The target is an oxidoreductase, or possibly one domain of it, with this sequence: MEITIFGKGNMGQAIGHNFEIAGHEVTYYGSKDQATTLGEIVIMAVPYPALAALAKQYATQLKGKIVVDITNPLNFDTWDDLVVPADSSAAQELQQQLPDSQVLKAFNTTFAATLQSGQVNGKEPTTVLVAGNDDSAKQRFTRALADSPLEVKDAGKLKRARELEAMGFMQMTLAASEQIGWTGGFAVVK

The binder is a 64-residue minibinder that starts as: MDLAKLRKAKRLLRAYLAQYFGEDEEDDDDYLEILARITRAIYRRFLGGEDVSLDELRDFVRSN

This is the structural model for those sequences.
């Protein structure tokens, strides 16, 4: 399977690493690159403010693709709120912008170091929570990671991205206040 | 303006920005603007700093 990752930061690299372990071909693009052909799964590993413009740039090539929003729509001027309406999410806005794509919310509740290692705090397996309206898209995403160290759990319909973005915001707040490190964060235990 | 707290805010922020930006993007104007804005937010929100203008933070991140 062909995977495209927009974003060459630590999140993009850690996500791509897991798809490579699972046996897929991964192509990475940074902000200065121009992509021509996109894979079947496209990871938007960019900060939230860049998301809408990136989706607009590739809207035609994104038709029929699984598009993964990994962002946390944090207000960078305050660090005290999310910049999306309380009854929506960054992922729902992206789905509205890309009606012919299958938008998933995933990876936003994990730090790059825990995706890279497959463990939270060296103890708990790293769990990716995935939300989306298309069950086949979630199944294809989950199967694409099945041979990776990551555990993938279905978090429900795309409107659950509202809760996932709140989780991501809280996790980043704990890191910014130095209550956790970047190898920590939330874990899902049975 | 507490320079030690601002440098601490910048260090915390660099770890955050490294999640999304590669090393070849660290001198982009968009990167530097985001660096200034979040440095200001961390300085005020988590380190007890006074409210400093964004222009002062832009100058700080360019010089440091």
């Amino acid at each position: 399977m062909e995977i495209t990752i927009f974003g060459k930061g630590n999140m993009g690299q850690a996500i791509g690493h897991n798809f490579e372990i699972a046996g897929h071909e991964v192509t990475y693009y940074g902000s200065k690159d121009q992509a021509t052909t996109l894979g079947e799964i496209v990871i938007m590993a960019v900060p939230y403010p860049a998301l809408a413009a990136l989706a607009k740039q590739y809207a035609t090539q994104l038709k029929g693709k699984i598009v993964v929003d990994i962002t946390n729509p944090l207000n960078f001027d305050t660090w005290d709120d999310l910049v999306v309406p309380a009854d929506s999410s960054a992922a729902q806005e992206l789905q509205q912008q890309l009606p012919d794509s299958q938008v998933l919310k995933a990876f936003n509740t994990t730090f790059a170091a825990t995706l890279q290692s497959g463990q939270v705090n060296g103890k708990e397996p790293t769990t990716v929570l995935v939300a989306g309206n298309d069950d086949s898209a979630k199944q294809r995403f989950t199967r694409a990671l099945a041979d990776s160290p990551l555990e993938v759990k279905d978090a429900g319909k795309l409107k659950r991205a509202r809760e996932l973005e709140a989780m991501g915001f809280m996790q980043m707040t704990l890191a910014a206040s130095e209550q956790i490190g970047w190898t920590g964060g939330f874990a899902v235990v049975k | 303006m507490d320079l030690a707290k601002l440098r601490k805010a910048k260090r915390l922020l660099r770890a955050y920005l490294a999640q999304y930006f590669g090393e070849d993007e660290e001198d982009d104007d968009d990167y530097l603007e985001i660096l200034a804005r979040i440095t200001r937010a961390i300085y005020r929100r988590f380190l007890g700093g006074e409210d400093v203008s964004l222009d002062e933070l832009r100058d700080f991140v360019r010089s440091n």

The target's site combines loops around N10, P47 and F76 to D80 with a helical stretch from M172 to S177, followed by E178 and W182. Two binder helices and their connecting loop cover it. All structures and outcomes here are model predictions, so experiments might show different effects on binding. Each candidate is compared with the parent, the best design up to that point.

We begin with R45S, in the binder's second helix, where the arginine forms a salt bridge with the target's D80. The candidate scores below the parent, and the model cannot place it reliably. Serine is short and uncharged, so the missing ion pair is a likely cause.

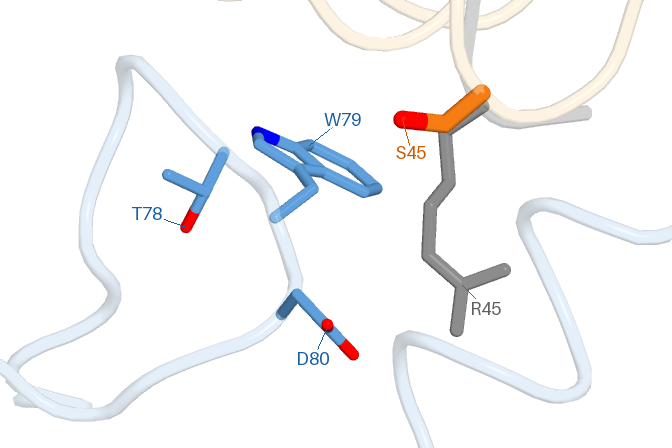
R45S near the target's T78, W79 and D80, with the old side chain gray, the new one orange and target residues blue. The close-ups each come from a single predicted structure, whose polar contacts are dashed; the text counts only contacts that most of the models share.

Y20T changes a first-helix tyrosine that lies against the target's V46 and P47. The result is a predicted loss, with no trustworthy pose. Threonine probably cannot cover the nonpolar surface that the ring reaches.

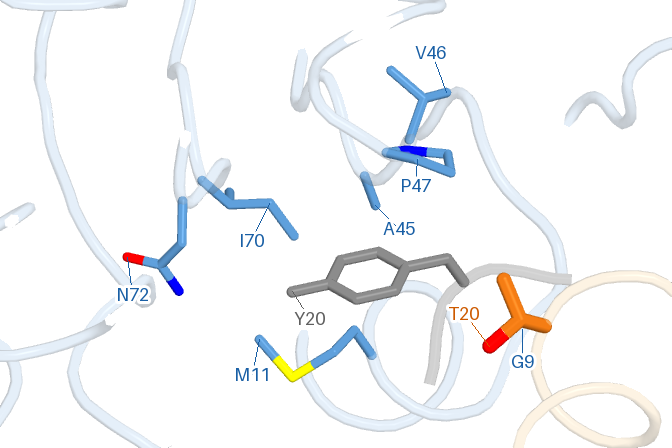
Y20T laid onto the parent's pose, near the target's M11, V46 and P47.

Next door in the binder's loop, F21K replaces a phenylalanine resting on the target's P47. This scores below the parent, and its placement is uncertain. Aromatic rings stack well on proline, and a flexible, charged lysine is presumably a poor substitute.

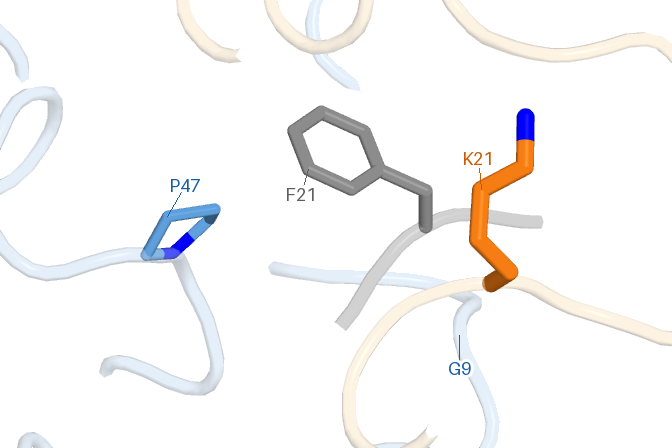
F21K beside the target's G9 and P47.

Y16L alters a first-helix residue that touches the target's F76, M172 and W182. The candidate comes out about level with the parent, which stays. Leucine keeps M172 and W182 and trades F76 for W79, suggesting that this patch accepts nonpolar bulk without requiring a ring.

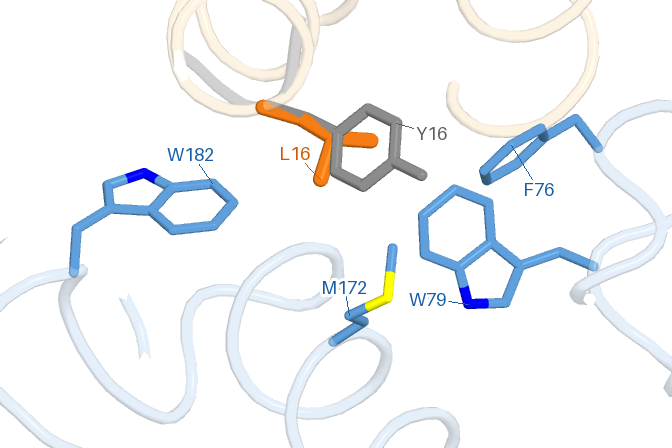
Y16L among the target's F76, W79, M172 and W182.

Earlier in that helix, K8R swaps the lysine that pairs with the target's E178. The predicted gain is large, and this becomes the parent. Arginine keeps the salt bridge, while the binder's Y16 picks up the target's W79. A guanidinium group can offer a carboxylate two hydrogen bonds, which may help, though the contacts hardly explain so big a change.

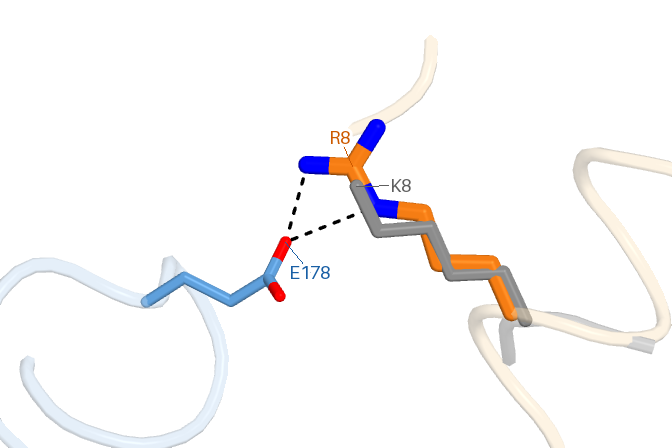
K8R with the target's E178.

A41H enlarges a second-helix alanine that sits against the target's T78. It scores far below the parent. Histidine touches D77, T78 and W79 and hydrogen-bonds to the D77 backbone, but contacts change elsewhere too: despite some additions, the binder's L13, Y16 and Q19 lose the target's W79, W182 and A112, respectively. The extra bulk may disturb the seating of the first helix.

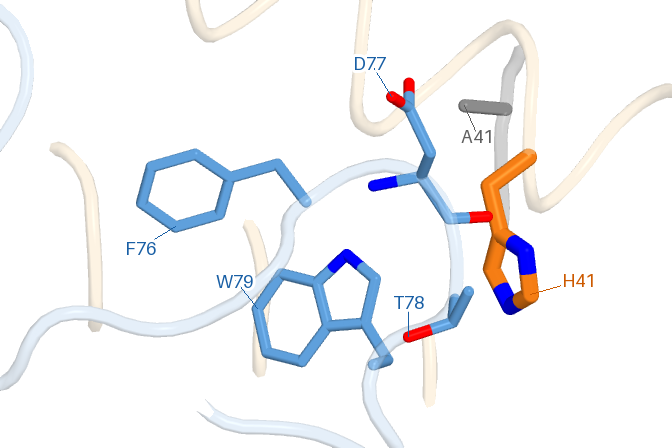
H41 near the target's F76 to W79, with the parent laid onto the new pose.

F21Q/I38R/R44K changes three binder residues. In the parent, F21 meets the target's P47, I38 meets F76 and W79, and R44 hydrogen-bonds to the D77 backbone. Together the swaps give a predicted loss. The pose shifts: Q21 bonds through its backbone to the target's N10, R38 keeps only F76, and K44 finds no stable partner. The binder's R8 also leaves E178 for D80. Lost nonpolar packing could matter, but no single swap can be blamed.

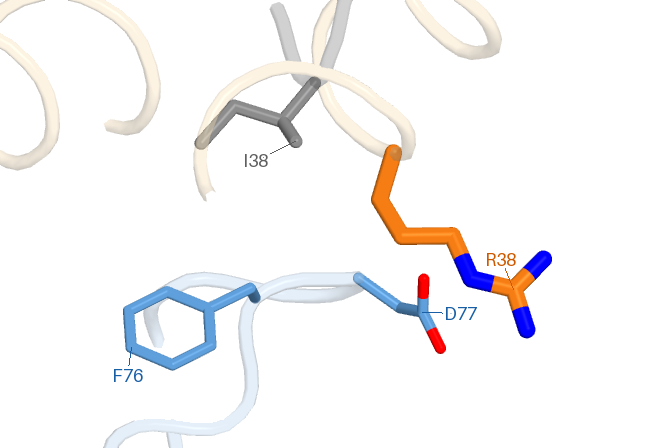
I38R near the target's F76 and D77, with the parent laid onto the new pose.

Q19F replaces a first-helix glutamine that touches the target's M11, hydrogen-bonds to the A112 backbone, and makes backbone-to-backbone bonds with N10 and M11. The candidate falls far below the parent, without a dependable pose. The ring cannot make the side-chain hydrogen bond and, in this sequence at least, apparently fails to compensate.

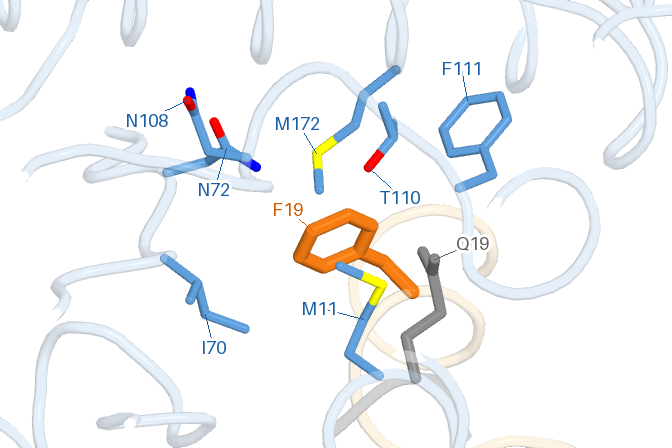
Q19F near the target's M11, N108, F111 and M172.

L12I rearranges a first-helix side chain lying against the target's E178. It scores below the parent. Isoleucine keeps E178 and adds A176, so the contacts do not explain the loss.

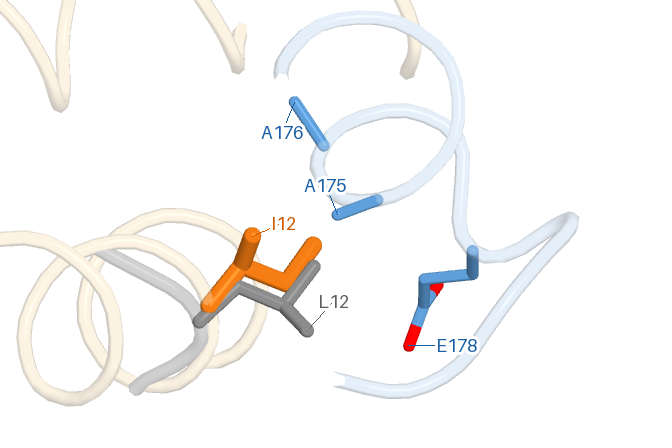
L12I beside the target's A175, A176 and E178.

One residue along, L13M swaps a leucine that contacts the target's W79. This brings a predicted gain, and the parent now carries K8R/L13M. Methionine still meets W79, while the binder's E25 loses a hydrogen bond to the target's S31 backbone. The flexible, sulfur-containing chain may simply fit the indole ring more comfortably.

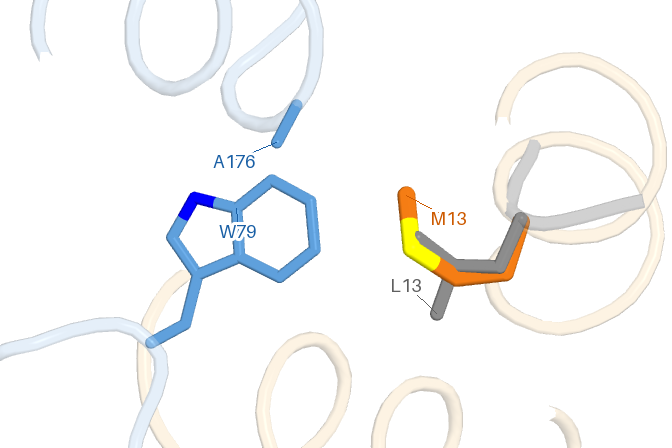
L13M with the target's W79 and A176.

In R8Y/Y16W/R44N, the outgoing arginines bond to the target's E178 and the D77 backbone, while the tyrosine touches W79, M172 and W182. The predicted loss is large. In a shifted pose, Y8 rests on the target's A176 and S177, N44 has no lasting contact, and W16 reaches P47, P49, F76, M172 and the N72 backbone. Both the missing salt bridge and the larger ring are plausible causes, and this candidate cannot separate them.

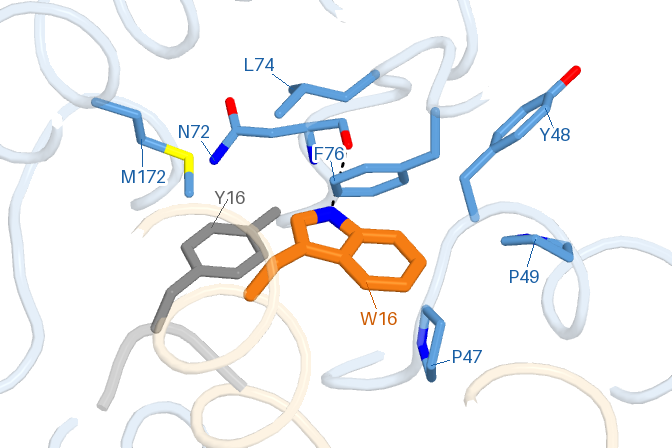
Y16W among the target's P47, P49, N72, F76 and M172.

L12I/A18S/Q19F revisits the first helix, where L12 touches the target's E178, A18 bonds backbone to backbone with N10, and Q19 engages N10, M11 and A112. The combination scores above the parent, and all three swaps carry forward. I12 adds the target's A176, and S18 adds a hydrogen bond to N10. F19 keeps the backbone bonds and nestles among M11, F111, A112 and W182.

Both L12I and Q19F score below the earlier parent on their own, so context matters. Perhaps S18 steadies the helix end enough for the ring to settle, but A18S is never tested alone, and M13 is now present too.

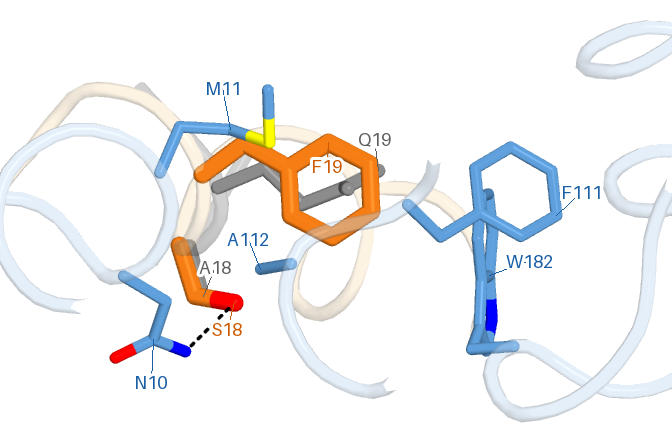
Q19F and A18S with the target's N10, M11, F111, A112 and W182.

R37Q neutralizes a second-helix arginine that lies on the target's F76 and pairs with D77. It lands far below the parent. Glutamine keeps F76 but loses the salt bridge, and the pose moves, with the binder's R8 and I12 both leaving the target's E178. The D77 ion pair probably helps hold the whole binder in register.

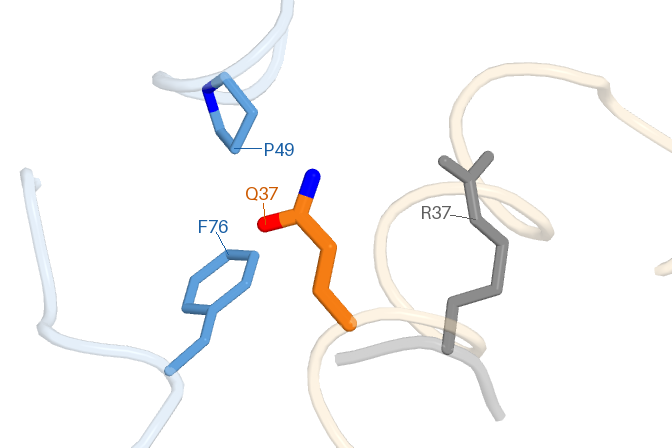
R37Q near the target's P49 and F76, with the parent laid onto the new pose.

F21H puts a different ring in place of the loop phenylalanine on the target's P47. The outcome is a large predicted loss. Histidine still touches P47, and the binder's E25 loses its bond to the target's S31 backbone, which seems too little to explain it. Taken with the lysine and glutamine variants, this suggests a preference for a nonpolar ring.

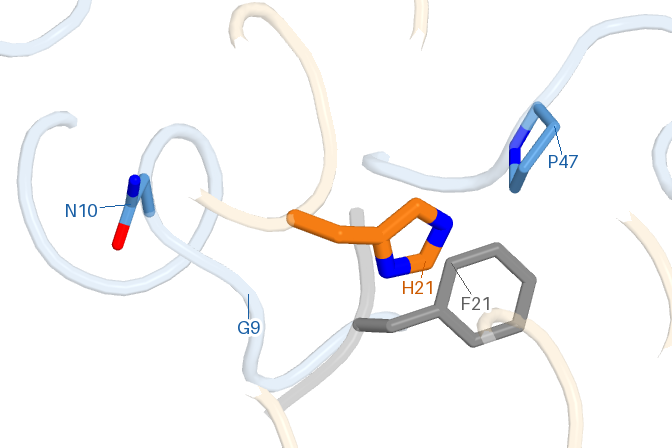
F21H near the target's G9, N10 and P47.

G22P stiffens the binder's loop at a glycine that only grazes the target's K8 and G9. The score is essentially unchanged, and the parent stays. Proline now rests against the target's K8, while the same bond between E25 and S31 disappears, so the small changes may cancel.

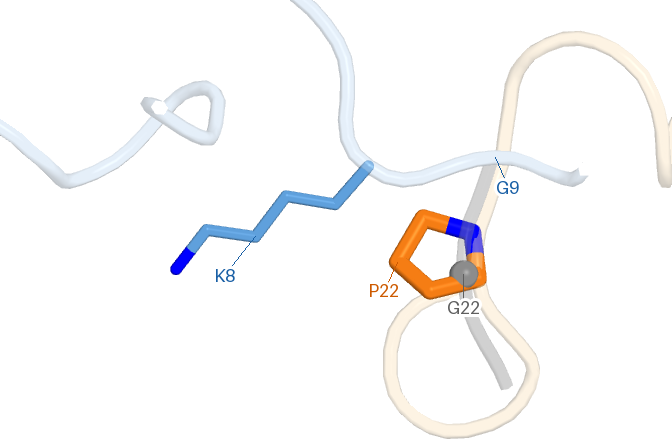
G22P beside the target's K8 and G9.

F19Y adds a hydroxyl to the binder ring that sits among the target's M11, F111, A112 and W182. It scores far below the parent. Tyrosine keeps the same partners, but the binder's Y16 loses the target's W182, and R45 stops packing against W79. The hydroxyl may be crowded or lack a hydrogen-bond partner in this pocket.

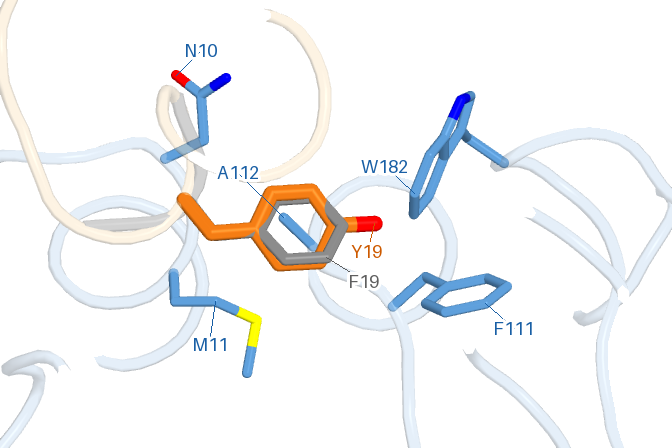
F19Y among the target's N10, M11, F111, A112 and W182.

The best design overall is K8R/L12I/L13M/A18S/Q19F, which scores far above the start and has a confidently modelled interface: MDLAKLRRAKRIMRAYLSFYFGEDEEDDDDYLEILARITRAIYRRFLGGEDVSLDELRDFVRSN

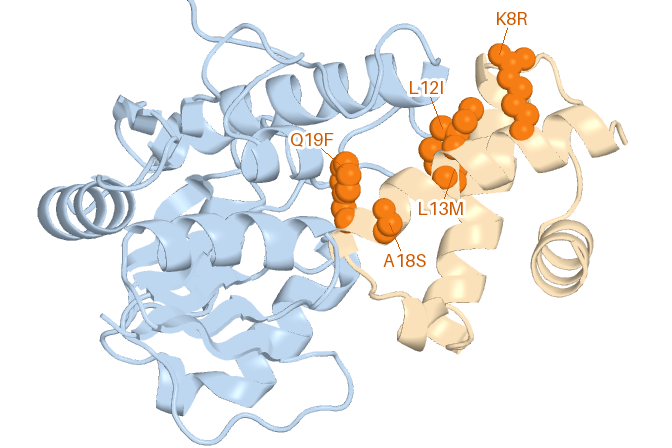
The final complex, with the target pale blue, the binder pale orange and side chains that differ from the start as orange spheres.

For this target, the predictions favor a nonpolar center flanked by positive charges. Binder arginines at 8, 37 and 45 pair with the target's E178, D77 and D80. Binder positions 20 and 21 suit tyrosine and phenylalanine over the target's V46 and P47. Methionine at 13 joins I38, I42 and F46 around the target's W79, while position 16 takes either tyrosine or leucine. Phenylalanine at 19 suits the pocket by the target's M11 and F111, but is favored only in the design that also has I12, M13 and S18.

The predictions argue against removing those charges, shrinking position 20, putting polar side chains at 21, adding a hydroxyl to the ring at 19, or enlarging A41 to histidine. Extra contacts alone are a poor guide, since they can come at the expense of the fit elsewhere.